# Nanobody contacts on a Streptomyces phosphopantetheine-binding protein

## The covered surface

The surface covered here is a compact patch of a small, mostly helical carrier domain. Greasy isoleucine and phenylalanine side chains form its middle, acidic residues line part of its rim, and a lone arginine adds positive charge. The target is a phosphopantetheine-binding protein from Streptomyces, and proteins of this family carry their cofactor on a serine, which here lies inside the patch. The binder is a nanobody.

All structures and outcomes below were computed; nothing was measured at the bench, and whether any of these designs really binds is unknown.

Target sequence: MQSELDVMEKKIAALWAEALGLDSVAGDEDFFDLGGTSITAIRLLPEIAEEFGVEPSIGVIFDHPTAREMAAALAELGAEAGV

Starting nanobody: DVQLVESGGGSVQAGGSLRLSCAASGKTSSIDLMGWFRQAPGKEREGVAAGLVGSDETYYADSVKGRFTVSLDNAENTVYLQMNSLKPEDTALYYCAAIAPVITSSGRRRPLRYWGQGTQVTVSS

Computed backbone of the complex, before any changes:
Amino acid sequence: MQSELDVMEKKIAALWAEALGLDSVAGDEDFFDLGGTSITAIRLLPEIAEEFGVEPSIGVIFDHPTAREMAAALAELGAEAGV
Amino acid sequence: DVQLVESGGGSVQAGGSLRLSCAASGKTSSIDLMGWFRQAPGKEREGVAAGLVGSDETYYADSVKGRFTVSLDNAENTVYLQMNSLKPEDTALYYCAAIAPVITSSGRRRPLRYWGQGTQVTVSS
């Protein structure tokens, strides 16, 4: 389970890096500290839903602004790392 | 500082409609997102709908898609929620939310979430 959360964390960090135009994002870096905005956060919701097969709350990135926190939140919704 | 005032809640029979509104006042020029959350008794608060200020982009929870429509009046700093085909499970306290960036003491730009006091929607079968 921890290794699956680590995989989910890395996938979320990659989504963040792409959205923010960064080479990489660490799992404990805060989306908004890295230059994310409410607009970029809300636009990620469909991508998160498609990637993990769950419906995230509209507020999920505001409540869980690091990839580590979001991985844990999505796992509680039944999300899995996939492949 | 931003203040949000909701109105339009009430009681309606299943299948009915209600229109909620939420007016923002104060330092509203930086608001970039407005939307609606709801909380039913014994449940966690959930996001219902949101709209981006300055665009036509809107987002909905799956449970309300096709029945609810969020819209923004940017000139009035007001967000609306048109709720059609209401069901008993839509019964909840509905909260308006707005998000605006602030500059922290470290110079970082961070979103600050503002909440209204909530307006009750009750749908009887």

Residues are numbered sequentially along each chain as shown, not by an antibody scheme. In the starting model, the binder's CDR1 and CDR2 covered target residues Ser38, Ile39, Ile42, Arg43 and Pro46. Its CDR3 reached target Phe32 and Phe62 and the acidic residues Asp30, Asp33 and Asp63. Each candidate below was compared with the reference, meaning the best design so far, which at first was the starting nanobody.

## CDR3 at the phenylalanines and the acidic rim

The first candidate carried the edit Pro111Ala in CDR3. It was predicted to be harmful, with a large loss of affinity, and the reference stayed as it was. In the reference, Pro111 lay against target Phe32 and Phe62. The candidate's complex could not be modelled with confidence, so its new contacts cannot be read. Alanine's smaller side chain probably offered the two aromatic rings too little surface.

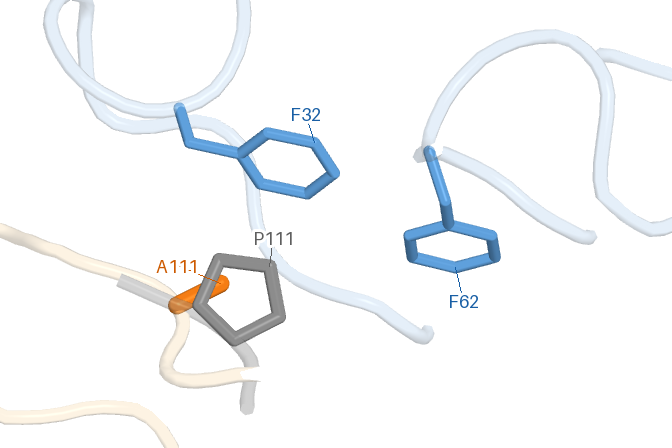
Close-up of Pro111Ala near target Phe32 and Phe62, with the old side chain in gray, the new one in orange and the target's residues in blue. Each close-up shows one of several predicted models, with close polar atoms joined by dashes; the text counts only contacts that most of the models share.

Next came Arg110Asn, one position earlier in the same loop. This edit too was expected to reduce affinity greatly, and it was dropped. The binder's Arg110 had formed salt bridges with target Asp30 and Asp33 while lying against Phe32. Again the model settled on no trustworthy arrangement. Asparagine is polar but uncharged, so the loss of the positive charge facing two acids is a likely reason.

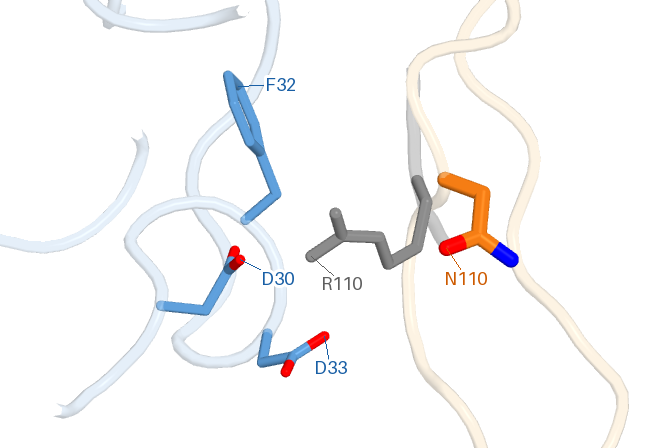
Close-up of Arg110Asn near target Asp30, Phe32 and Asp33, with the variant laid onto the earlier design's pose.

## CDR2 along Ile39, Ile42 and Pro46

The edit Leu52Ile, in CDR2, was predicted to be helpful: a plain gain, and the candidate became the new reference. Leu52 had touched target Ile39 and Ile42; Ile52 kept both and added contact with Arg43. Binder Leu33, in CDR1, also gained contact with Ser38. The two side chains are equally greasy and equal in size, so the gain probably came from the different shape fitting this spot more closely.

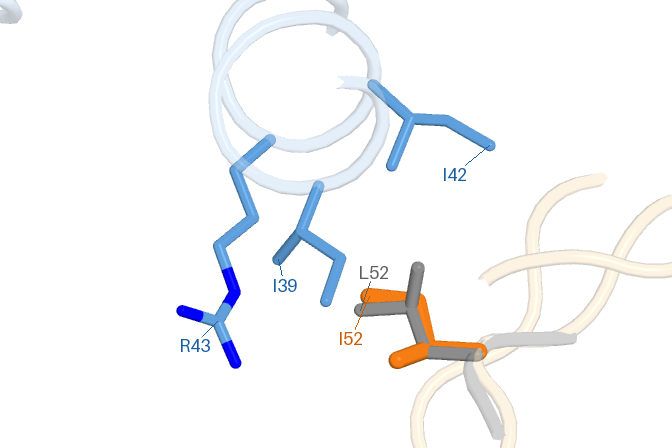
Close-up of Leu52Ile near target Ile39, Ile42 and Arg43.

Tyr59Gly, also in CDR2, was tried on that reference. A large predicted loss followed, and Tyr59 was kept. The tyrosine had rested on target Ile42 and Pro46. Glycine has no side chain with which to cover them, which probably accounts for much of the harm, although the modelled complex was too uncertain for its contacts to be read.

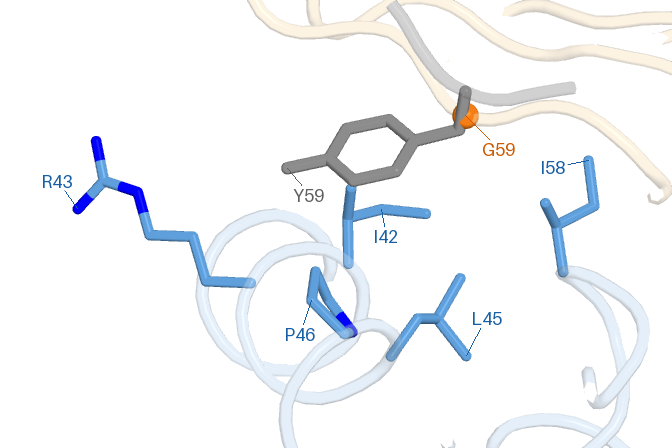
Close-up of Tyr59Gly near target Ile42, Arg43, Leu45, Pro46 and Ile58.

## CDR3 beside Asp30 and Asp33

Arg110Thr returned to the arginine in CDR3. The candidate was expected to reduce affinity, a plain loss rather than a large one, and was not carried forward. Where Arg110 had paired with target Asp30 and Asp33 and covered part of Phe32, Thr110 held no lasting contact with the target. Threonine is short and uncharged, so it could probably replace neither the salt bridges nor the reach.

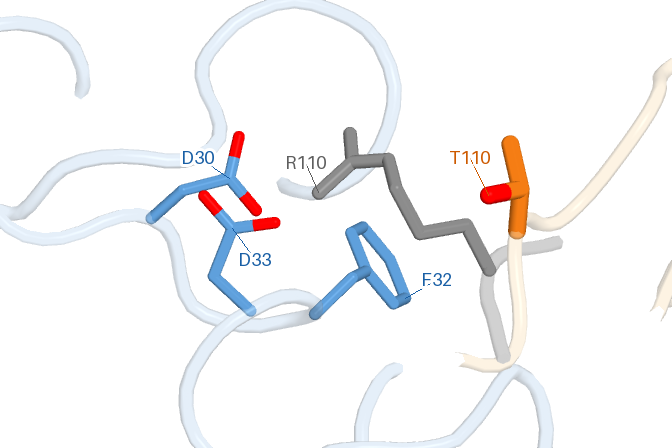
Close-up of Arg110Thr near target Asp30, Phe32 and Asp33.

## CDR2 over Ile42 and its neighbours

With Tyr59His, the prediction was a plain loss, and the reference did not change. His59 still touched target Ile42 but no longer Pro46. Elsewhere, binder Glu57 gained packing against Arg43, while binder Asp32 lost its packing against Ile39. Histidine is aromatic but smaller and more polar than tyrosine, which may suit this greasy stretch less well.

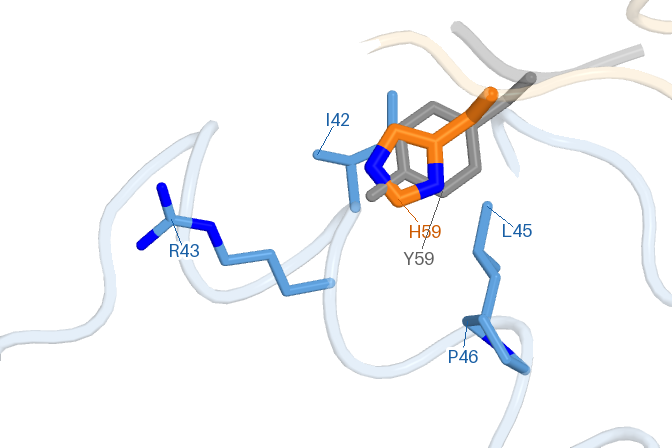
Close-up of Tyr59His near target Ile42, Arg43, Leu45 and Pro46.

The edit Ala50Val, at the start of CDR2, was predicted to enhance affinity. The gain was plain, and this candidate became the reference, now carrying both Ile52 and Val50. Ala50 had only grazed target Ile42 and Ile58, whereas Val50 sat firmly against both. Binder Phe37, in the framework, lost its contact with target Gly59, evidently at no net cost in the prediction. The larger greasy side chain probably filled space that alanine had left open.

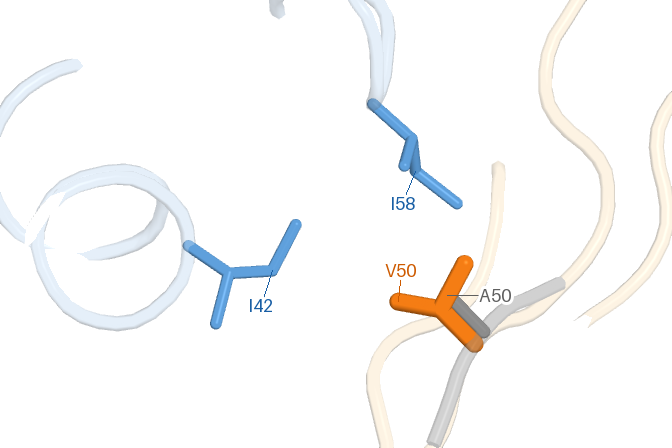
Close-up of Ala50Val near target Ile42 and Ile58.

## CDR3 over Phe32 and Phe62

Pro111Phe placed a large aromatic side chain at the tip of the patch's greasy end. It was predicted to be strongly harmful, and proline stayed. Phe111 still lay against target Phe32 and Phe62, so the local contacts do not explain the result. Farther away, binder Asp32 lost its hydrogen bond to Ser38 and binder Ile52 its packing on Ile42. The added bulk may have disturbed the fit of the other loops.

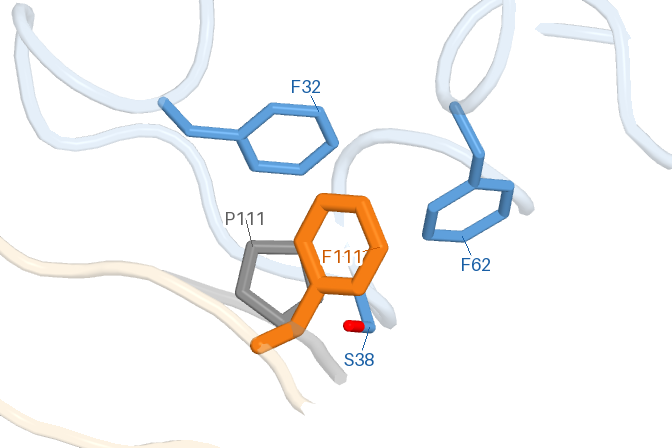
Close-up of Pro111Phe near target Phe32, Ser38 and Phe62.

Pro111Gln tested a polar side chain at the same position. It, too, brought a large predicted loss and was set aside. Gln111 kept contact with both target phenylalanines, but binder Ile52 came away from Ile42 and Arg43, and binder Arg108 no longer packed on Asp33. A polar side chain is probably a poor partner for two aromatic rings, even when it touches them.

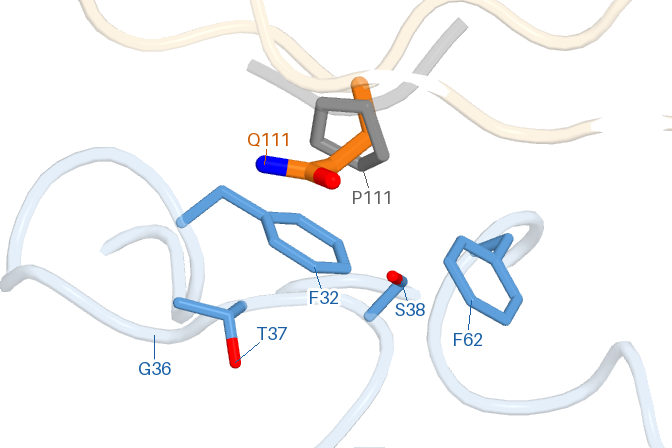
Close-up of Pro111Gln near target Phe32, Gly36, Thr37, Ser38 and Phe62.

## CDR1 and CDR3 around Ser38

In CDR1, Leu33Asn was expected to reduce affinity by a large margin, so Leu33 remained. The leucine had packed on target Ser38 and Ile42. Asn33 formed a hydrogen bond to Ser38 and still touched Ile42, yet binder Ile52 lost its contacts with Ile42 and Arg43. One new hydrogen bond apparently did not repay the cost of putting a polar group in a largely greasy setting.

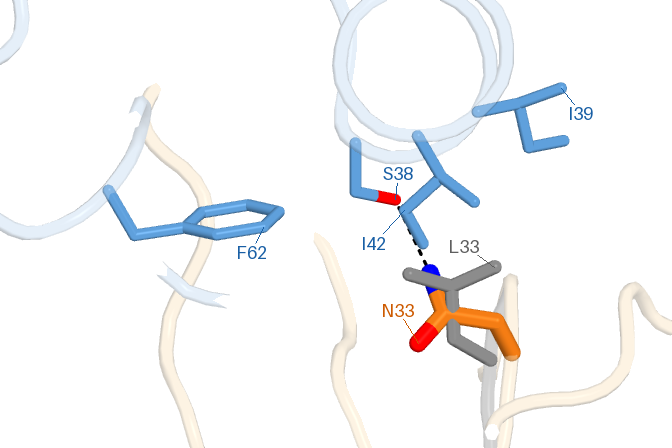
Close-up of Leu33Asn near target Ser38, Ile39, Ile42 and Phe62.

Pro111Asp, back in CDR3, put a negative charge where proline had been. The predicted loss was again large, and the edit was not kept. Asp111 gave up both target phenylalanines and instead made hydrogen bonds to Ser38, to its backbone as well as its side chain. Meanwhile binder Asp32 lost its own hydrogen bond to Ser38, and binder Arg113 its salt bridge with Asp63. A charged side chain is a poor substitute for a greasy one beside aromatic rings, which probably contributed.

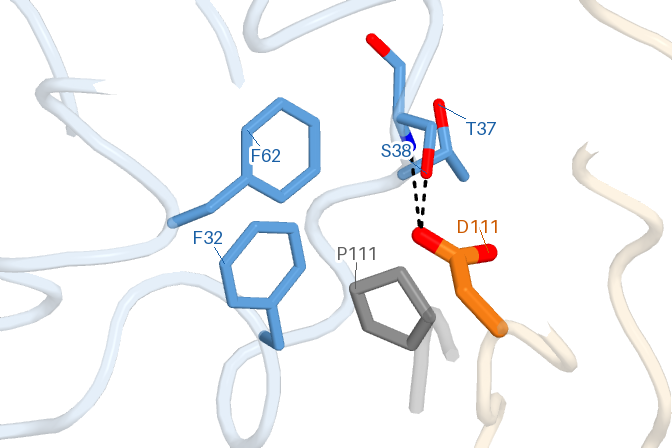
Close-up of Pro111Asp near target Phe32, Thr37, Ser38 and Phe62.

Arg110Ala removed nearly the whole arginine side chain. The outcome was a plain predicted loss, and Arg110 was retained. Ala110 made no lasting contact with the target, so the salt bridges to Asp30 and Asp33 and the packing on Phe32 all disappeared. The missing charge is the likeliest reason.

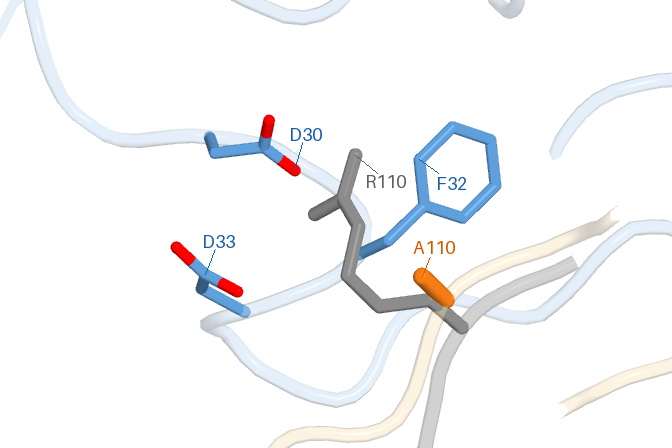
Close-up of Arg110Ala near target Asp30, Phe32 and Asp33.

For Asp32Glu, in CDR1, the prediction was essentially level: the edit looked harmless, but it offered no gain and was not adopted. Glu32 kept the hydrogen bond to target Ser38 and the packing on Ile39. Both side chains carry the same acidic group, and the slightly longer one was apparently tolerated.

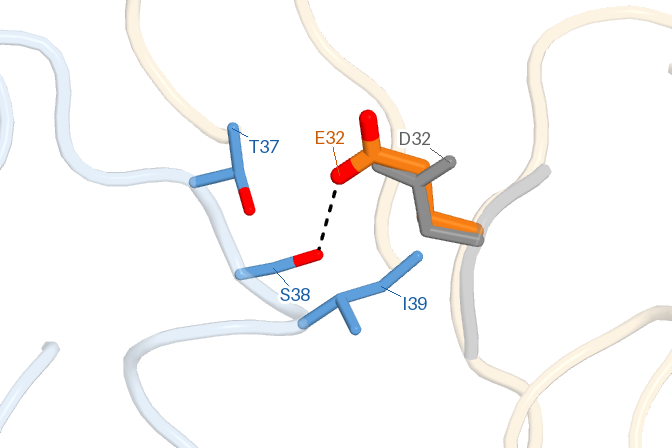
Close-up of Asp32Glu near target Thr37, Ser38 and Ile39.

Pro111Leu offered a greasy side chain that was larger than proline but not aromatic. It was predicted to be harmful, with a large loss, and the reference held. Leu111 still packed on target Phe32 and Phe62. However, binder Ile52 lost Ile42 and Arg43, and binder Arg110 lost its salt bridge with Asp30. The contacts at position 111 itself give no reason for the loss; the changes elsewhere may be part of it.

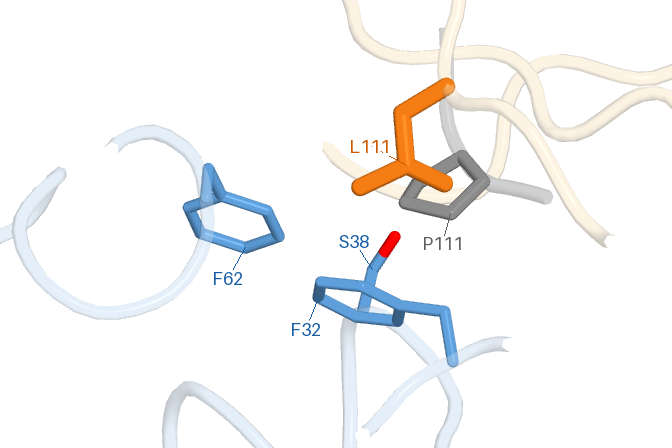
Close-up of Pro111Leu near target Phe32, Ser38 and Phe62.

Leu33Ser shortened the CDR1 side chain and made it polar. A plain loss was predicted, and leucine stayed in place. Ser33 only grazed target Ser38 and Ile42, and binder Ile52 again lost Ile42 and Arg43, while binder Ile99 gained contact with Ser38. The loss of greasy surface over Ile42 is a probable cause.

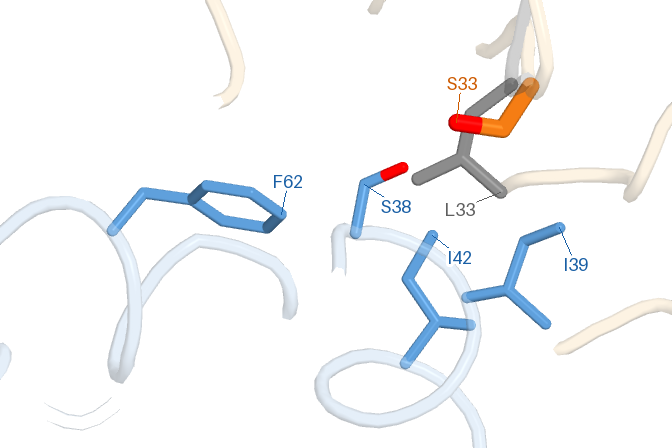
Close-up of Leu33Ser near target Ser38, Ile39, Ile42 and Phe62.

## CDR2 at Ile42, Arg43 and Pro46

Tyr59Phe removed only the tyrosine's hydroxyl group. It was predicted to be neutral, and the reference was left unchanged. Phe59 kept every contact that Tyr59 had made, with target Ile42, Arg43 and Pro46. The aromatic ring, rather than the hydroxyl, therefore seems to matter most here.

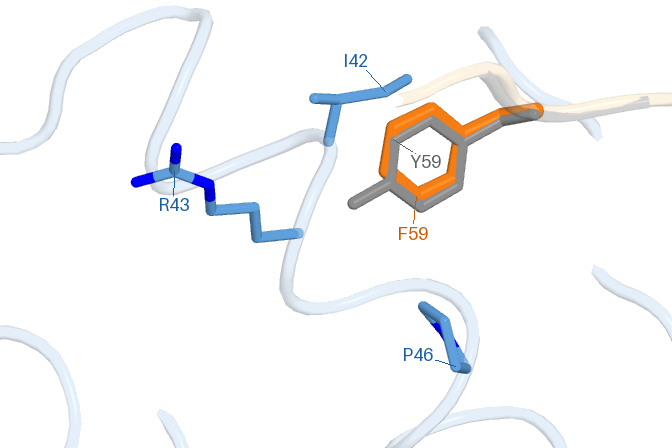
Close-up of Tyr59Phe near target Ile42, Arg43 and Pro46.

## The overall best design

The best design overall was the starting nanobody with two edits, Leu52Ile and Ala50Val. Together they gave a large predicted gain over the start, and each had been helpful when added singly. The modelled interface deserves only moderate confidence.

Final nanobody: DVQLVESGGGSVQAGGSLRLSCAASGKTSSIDLMGWFRQAPGKEREGVAVGIVGSDETYYADSVKGRFTVSLDNAENTVYLQMNSLKPEDTALYYCAAIAPVITSSGRRRPLRYWGQGTQVTVSS

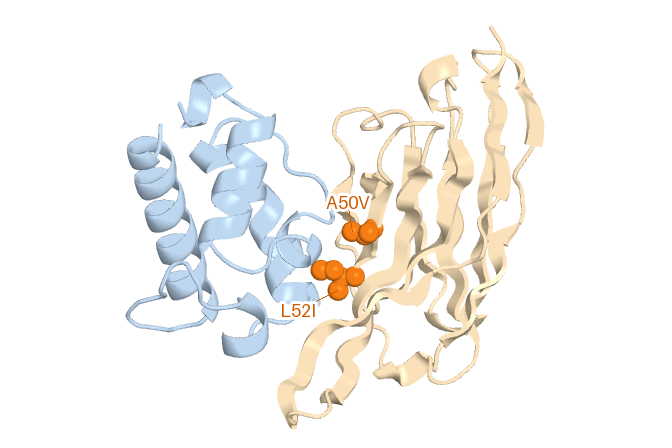
The whole final complex, with the target in pale blue, the binder in pale orange and the side chains that differ from the start shown as orange spheres.

## What this target wants from a binder

The predictions favor a greasy CDR1 and CDR2 surface over target Ile39, Ile42 and Ile58. Binder position 52 did better with isoleucine than with leucine, and position 50 better with valine than with alanine. Position 33 favored leucine; both polar replacements were harmful, even the one that gained a hydrogen bond. Position 59 called for a large aromatic side chain against Ile42 and Pro46: tyrosine and phenylalanine scored alike, while histidine and glycine lost ground.

At the acidic rim, position 110 favored arginine, facing Asp30 and Asp33. All three uncharged replacements were harmful, though the contacts do not show why asparagine fared worse than threonine or alanine. Position 32 favored an acidic side chain near Ser38, with aspartate and glutamate about equal; nothing else was tried there.

Proline at position 111 was the least replaceable residue tested. Small, large, polar, charged and greasy substitutes all brought large predicted losses, even when contact with Phe32 and Phe62 survived. Touching those rings is therefore not enough, and proline's own rigid shape may matter, though the contacts cannot prove it.

Binder Glu57, facing Arg43, and Arg113, facing Asp63, also formed salt bridges in the final model, but neither was edited, so their importance remains untested. What the predictions advise against is polar side chains over the isoleucines, loss of positive charge beside Asp30 and Asp33, and any of the tried replacements for Pro111.